Biochemist: The target is ribonuclease VapC3, from an unclassified Candidatus Bathyarchaeota, possibly just one domain of it.

Target sequence: MEGAQVLVLDASVAVKWYVIEDQRDKALKLRQDYMDGKIDLVTPSLILYEVGNAIRYHPGAMGSDVEEAIKGLREMEIAIQDLTDAVIKVAANIAFIEDVTFHDATYLAIAESLNTKLITADEKLYEQIKERRGRILLLKNYQ

Our starting minibinder has 65 residues: RFAEDLTPEQLKEREEKLALFKKAYAIVKEREKEIKKEEKDPDEVKFRTFILVMSMLKAVLEQLQ

Predicted starting complex, target first:
Amino acid sequence: MEGAQVLVLDASVAVKWYVIEDQRDKALKLRQDYMDGKIDLVTPSLILYEVGNAIRYHPGAMGSDVEEAIKGLREMEIAIQDLTDAVIKVAANIAFIEDVTFHDATYLAIAESLNTKLITADEKLYEQIKERRGRILLLKNYQ
Amino acid sequence: RFAEDLTPEQLKEREEKLALFKKAYAIVKEREKEIKKEEKDPDEVKFRTFILVMSMLKAVLEQLQ
């Protein structure tokens, strides 16, 4: 009766599925574990825009790469958690209390609402968060 | 949608789709090793690997159509 562990995915991790950056090995392991059913993933629709923007500015990328990355991510069928009134309230609070962007706060708010963790490669975000570090799993620490 | 919220038919359909991605990504993993042996310039490794990843992704998307 045990469900797989759920983690909130953000763009800093998902982008590594498509571009060659530090910690790509950990990001690929996470993707493999998701595809194998060992974990489940959830993310807001915002991730599609952020991945698209990251590919847009990747050296050597073409418009077809942006299109294919977004479509491919969507076809992975990762659970989508959009903003509810409750998530908006939590995200706004996190953004102001922790002094982070609303985009970053949204990922943390989803993690809090689902009583789980955000997996992220954004170490600057981790260092900025003071009251909610227990909600963050850094990608480099993913086993 | 979370896997535990899917009907058996929906889960099977998802697993079949993900199997296509798994096959493509296994090819990428093996070819990436070859690229690293062929290229000494780290920037060329990154560029060729990106092209490989995107070409395999395109192939998966075409199969899903």

Where does it sit?

Structural biologist: On a mostly helical surface. The binder's opening loop lies by target V6, D40 and V42, its first helix crosses target M35, M76, E75 and E77, and its second runs past target Y18, I20 and E68. Every structure and binding change here is a computational prediction, not an observation.

Biochemist: The first trial changes the binder by V28->I/M54->I/K58->R. How does it fare?

Structural biologist: It ranks worse. In the second helix, I54 keeps methionine's partners and R58 adds a salt bridge to target E68, while I28 has no lasting contact. Binder L57 loses E68, but the contacts offer no clear explanation.

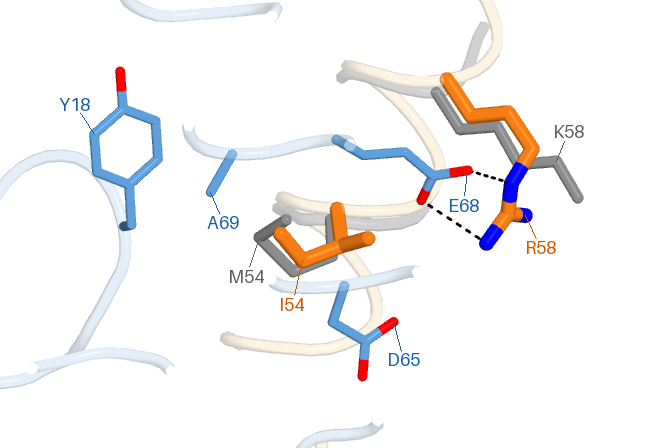
M54->I/K58->R near target D65, E68 and A69, with old side chains gray, new ones orange and target residues blue. Here and below, any dashes link polar atoms that lie close in one sampled model; a bond that most other predictions lack is treated as absent in the text.

Biochemist: And F50->R/K58->R?

Structural biologist: That ranks far worse, with no reliable placement. Binder F50 nestles among target V19, I55, H58, A61 and D65. A charge probably suits that partly nonpolar pocket poorly, though R58 comes along too.

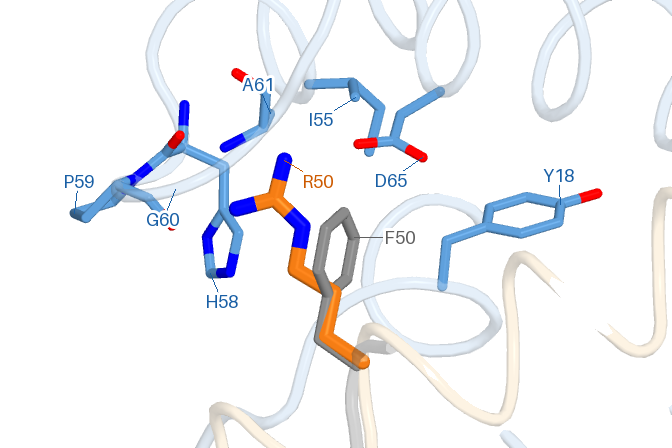
F50->R overlaid on the incumbent's pose, near target I55, H58 and A61.

Biochemist: What about K17->Y/E32->D/L64->V?

Structural biologist: These are predicted to impair binding severely, leaving the pose uncertain. Tyrosine cannot replace K17's salt bridges to target E75 and E77, and the shorter D32 and V64 may fall short of target R24 and E75.

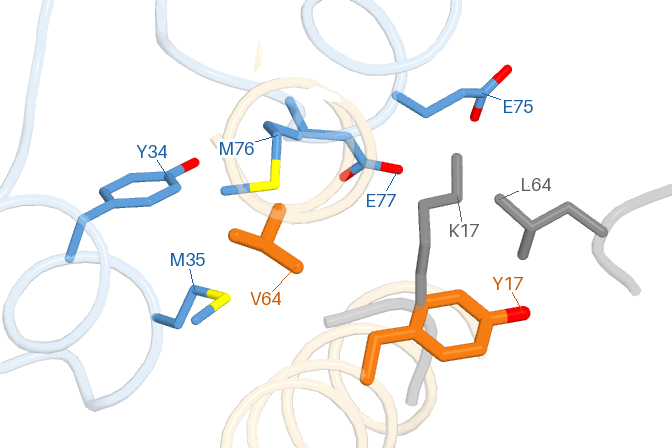
K17->Y/L64->V overlaid on the incumbent's pose, near target E75 and E77.

Biochemist: Next is A3->L/F21->N/L57->I.

Structural biologist: It ranks far worse, without a dependable pose. Binder F21 rests on target E75 and M76, and a small polar asparagine may cover them poorly. The other changes could also contribute.

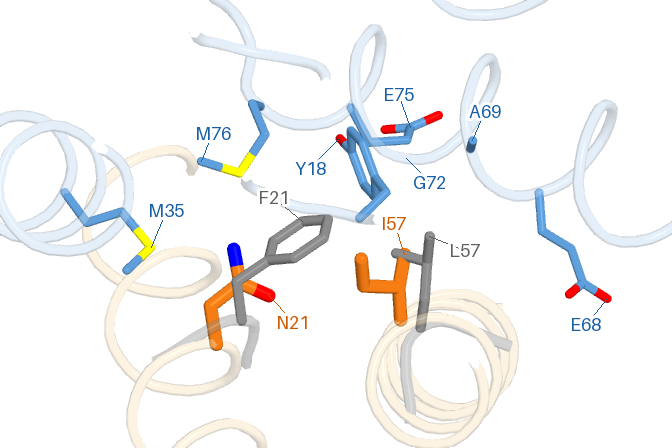
F21->N/L57->I overlaid on the incumbent's pose, near target Y18, E75 and M76.

Biochemist: What does F2->K/Y25->R/L61->F do?

Structural biologist: It is predicted to be very harmful, and the binder sits differently. K2 abandons phenylalanine's patch around target V6 and V42, and F61 has no stable partner. R25 leaves target R31 and M35 for M62 and a salt bridge with D65.

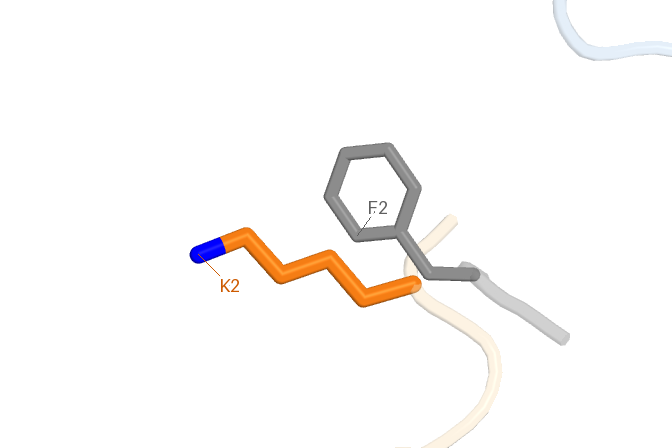
F2->K with the old binder overlaid on the new pose and no target residue near enough to draw.

Biochemist: And L18->M/L61->D?

Structural biologist: The pair is predicted to be harmless, ranking about level, so the incumbent stays. M18 keeps target M35 and M76 but loses Y34. D61 forms a salt bridge with target K71 while sitting near the like-charged E68, effects that may cancel.

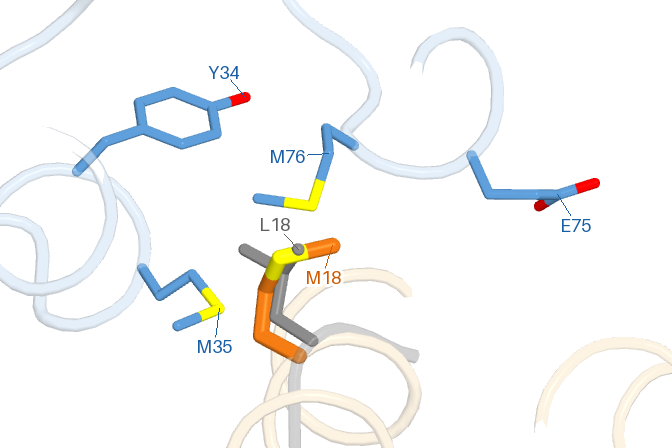
L18->M near target Y34, M35 and M76.

Biochemist: What about Y25->F/L57->I?

Structural biologist: This ranks better and becomes the incumbent. F25 lies against target R31 and M35 as tyrosine does, suggesting the hydroxyl is dispensable. I57 retains target Y18 but gives up E68 and G72, while binder F21 picks up G72. Neither change can be credited alone.

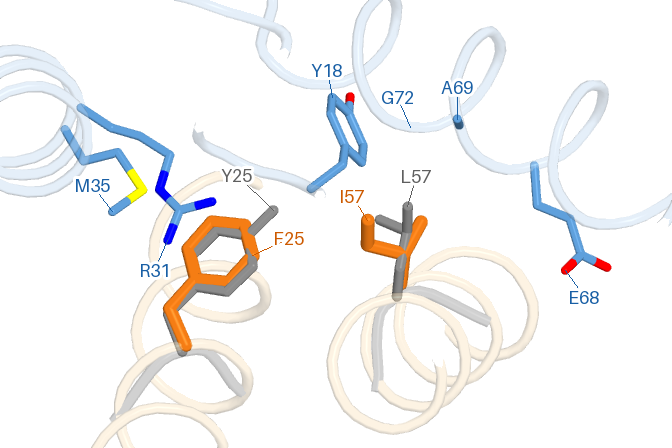
Y25->F/L57->I near target Y18, R31 and M35.

Biochemist: On that new incumbent, A3->F/F21->L/K46->L?

Structural biologist: The variant ranks far worse and cannot be placed with confidence. It removes the ring lying over target G72, E75 and M76, adds bulk where the binder's backbone bonds to target D40, and alters a contact with target I20. Any of these might matter.

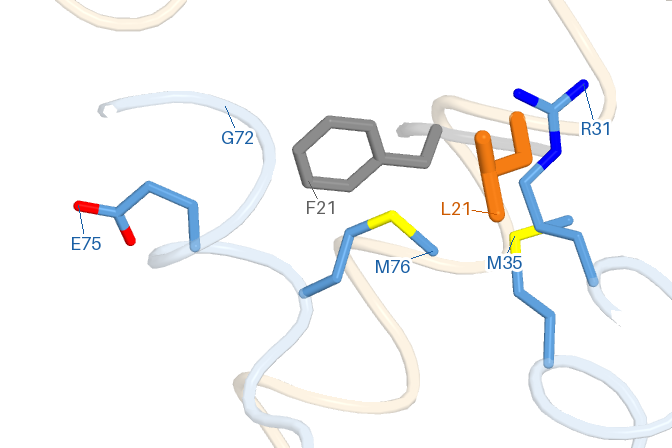
F21->L overlaid on the incumbent's pose, near target G72, E75 and M76.

Biochemist: Then R1->M/F2->Y/E4->P, all in the opening loop?

Structural biologist: They are predicted to impair binding. Of phenylalanine's partners, Y2 keeps only target V42, and binder A3 loses its backbone hydrogen bond to target D40. Positions 1 and 4 hardly engage before or after, but proline may reshape the loop.

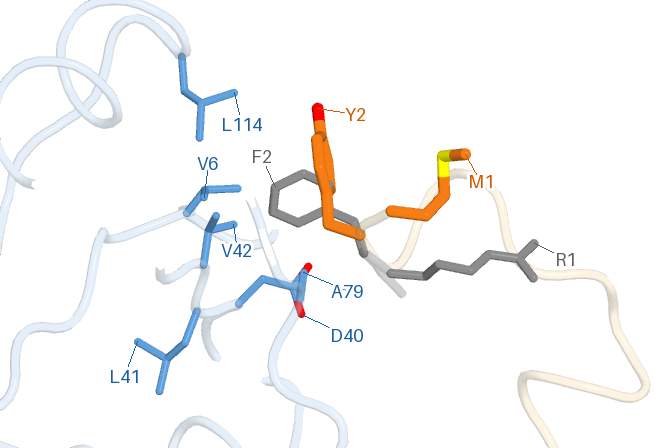
R1->M/F2->Y near target V6, D40, V42 and A79.

Biochemist: How about F25->Q/F50->M/L64->R?

Structural biologist: It ranks worse. Q25 gains hydrogen bonds to target R31, Q32 and the L28 backbone, but M50 loses target I55 and D65, and R64 leaves target E75. The new polar bonds apparently don't repay the lost packing.

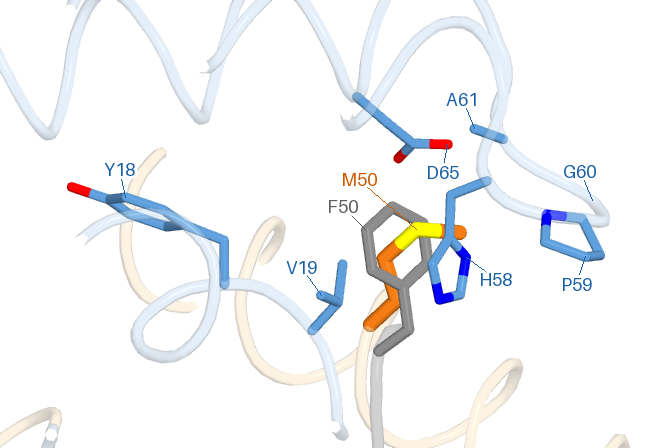
F50->M near target V19, H58 and A61.

Biochemist: And E4->R/K22->V/F50->V?

Structural biologist: The prediction is severely impaired binding, with no trustworthy pose. V22 cannot make lysine's salt bridge to target D36, and V50 is probably too small for the ring's pocket.

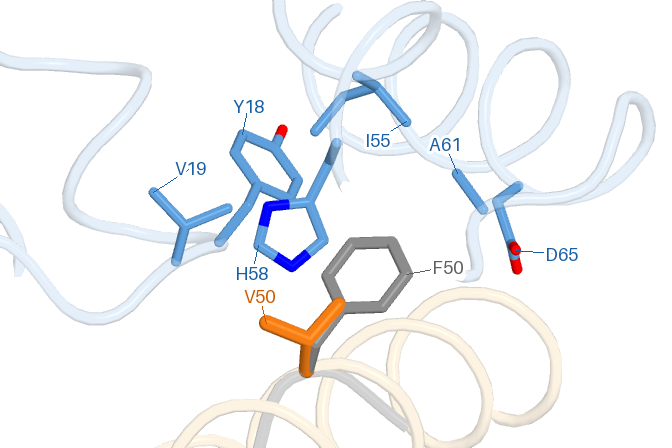
F50->V overlaid on the incumbent's pose, near target V19, I55 and H58.

Biochemist: What comes of E4->L/L18->I/L61->F?

Structural biologist: It ranks far worse. F61 extends its contacts to target G72 and E75, but I18 loses target Y34 and M76, keeping only M35. L4 finds no steady partner, and binder A3 and L64 lose their holds. Branching close to the backbone may fit position 18 badly.

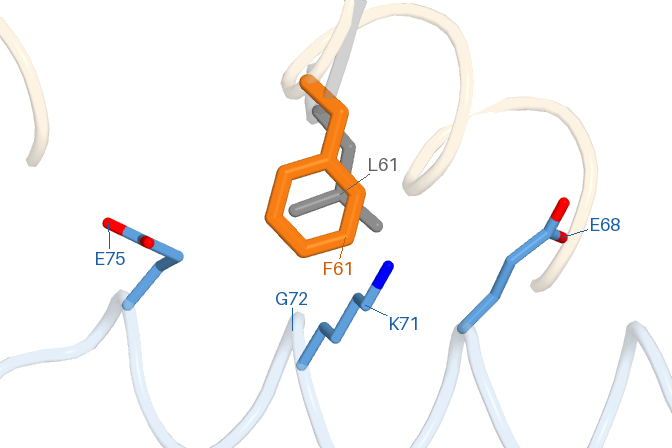
L61->F near target E68, K71, G72 and E75.

Biochemist: Next, L18->F/T49->V/V53->I.

Structural biologist: These are predicted to improve binding and are carried forward. Each keeps its partners: F18 has target Y34, M35 and M76, V49 has target I20, and I53 has target Y18. Larger or less polar side chains plausibly fit these hydrophobic spots more snugly. Binder R1 and K17 also gain hydrogen bonds to the target's backbone.

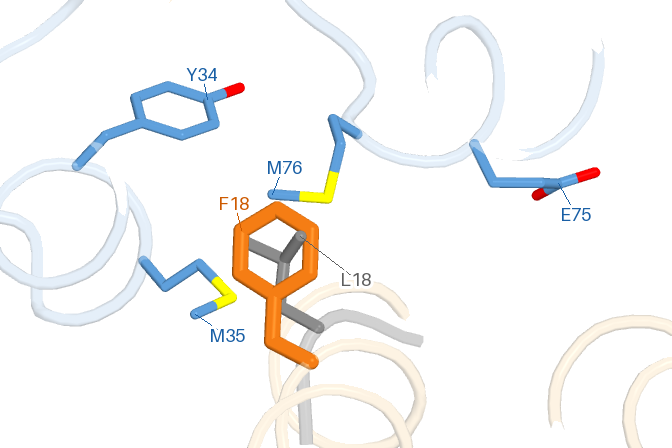
L18->F near target Y34, M35 and M76.

Biochemist: From there, K17->L/F21->L?

Structural biologist: That ranks far worse, and the pose is unresolved. Leucine cannot supply K17's salt bridges or its hydrogen bond to the target's E75 backbone, and the neighbouring ring over target M76 goes too.

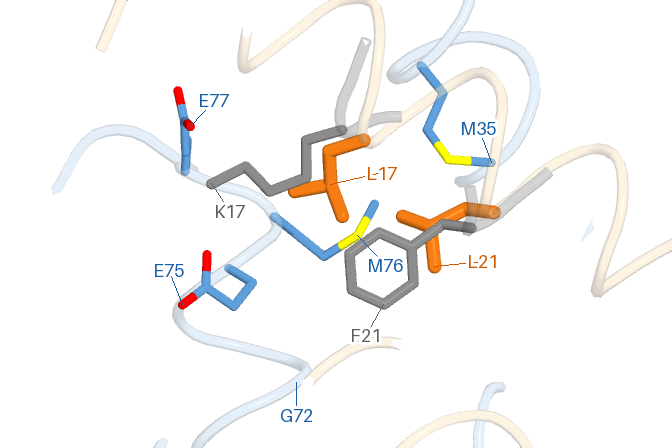
K17->L/F21->L overlaid on the incumbent's pose, near target E75, M76 and E77.

Biochemist: And A3->P/K46->F?

Structural biologist: They are predicted to be harmful. Proline has no amide hydrogen to donate, which probably explains the lost backbone bond to target D40. Binder F2 also slips off target V42, while F46 simply keeps lysine's contact with target I20.

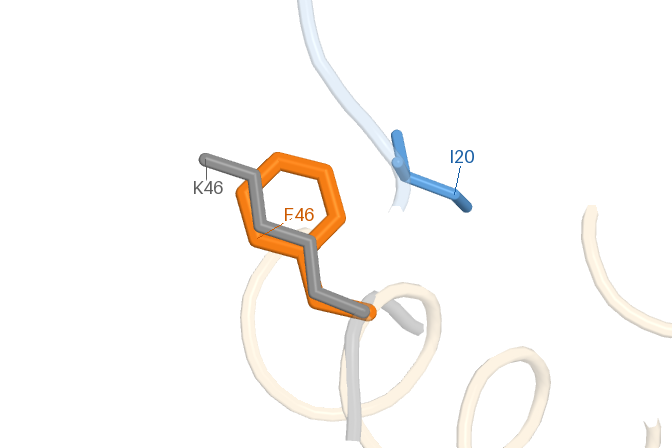
K46->F beside target I20.

Biochemist: What about F2->I/A3->N/F21->L?

Structural biologist: It ranks worse. I2 holds target V6 and A79 but loses D40 and V42, N3 disengages, and L21 trades target E75 for M35. Since L21 allows a pose here, it probably isn't the sole cause of the earlier uncertain placements.

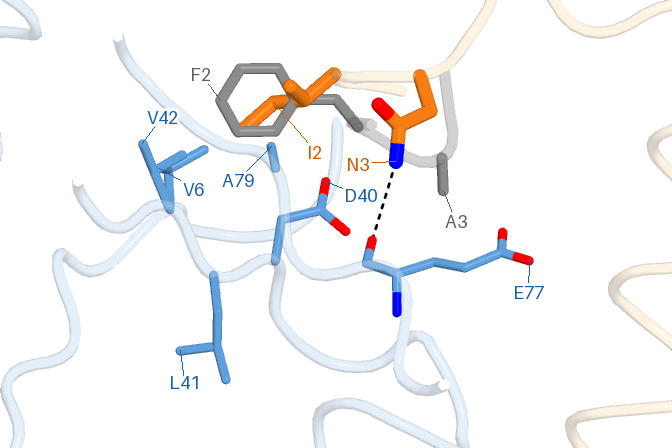
F2->I/A3->N near target V6, D40, V42 and A79.

Biochemist: Then R1->K/F2->Y/F18->A?

Structural biologist: Binding is predicted to be impaired. K1 preserves the backbone bond with target E77, and Y2 loses only target D40. A18 merely grazes target M35 and no longer reaches Y34 or M76, which looks like the larger cost.

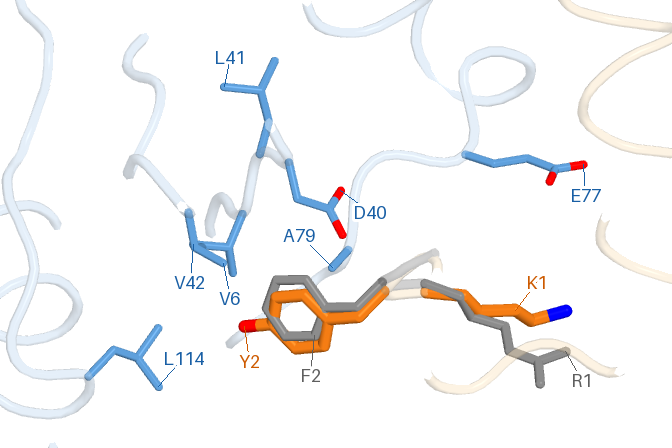
R1->K/F2->Y near target V6, V42, E77 and A79.

Biochemist: How does F2->W/K22->L/F25->Q fare?

Structural biologist: It ranks worse. W2 keeps all of phenylalanine's partners, but L22 sacrifices the salt bridge to target D36. Q25 again makes hydrogen bonds, this time losing target M35. Those losses are the likelier causes.

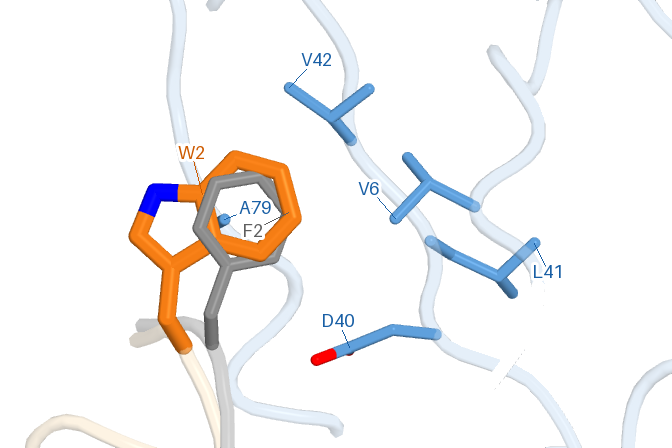
F2->W near target V6, D40, V42 and A79.

Biochemist: And E4->Q/K17->Y/F25->Y?

Structural biologist: This is predicted to be very harmful, with no credible pose. Position 4 hardly meets the target, and Y25 is compatible with the starting pose, so suspicion falls on losing K17's charge beside target E75 and E77.

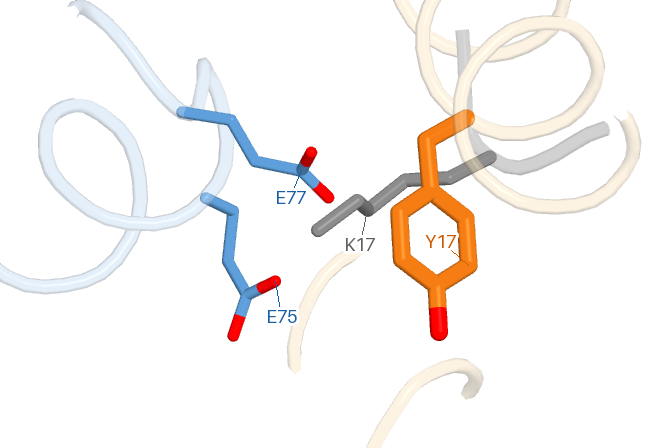
K17->Y overlaid on the incumbent's pose, near target E75 and E77.

Biochemist: Which design is best overall?

Structural biologist: The one carrying L18->F/Y25->F/T49->V/V53->I/L57->I. It ranks far better than the start, and its interface is confidently predicted.

Final sequence: RFAEDLTPEQLKEREEKFALFKKAFAIVKEREKEIKKEEKDPDEVKFRVFILIMSMIKAVLEQLQ

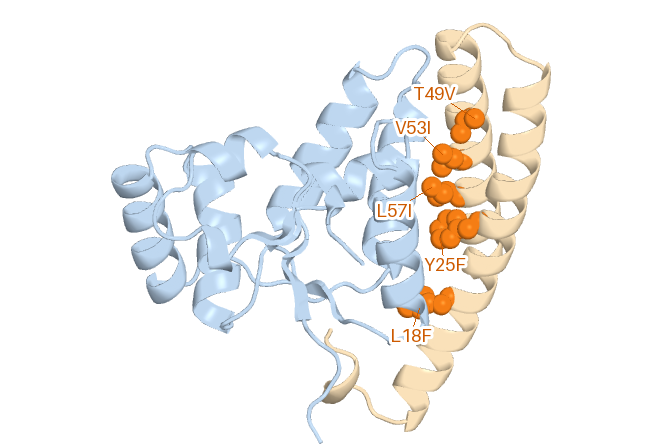
The whole final complex, with the target pale blue, the binder pale orange and side chains that differ from the start as orange spheres.

Biochemist: So what does this target want from a binder?

Structural biologist: The predictions favor phenylalanines at binder positions 18, 21 and 25 around target M35 and M76, at 50 in the pocket by target I55 and H58, and at 2 over target V6 and V42. They favor branched hydrophobic residues at 49, 53 and 57 against target I20 and Y18. Lysine 17 suits target E75 and E77, lysine 22 suits target D36, and alanine 3 preserves the backbone bond to target D40.

They disfavor removing those lysines' charges, replacing the rings with small or polar side chains, and putting proline in the opening loop. Changes always come in groups here, so each single-position preference remains an inference.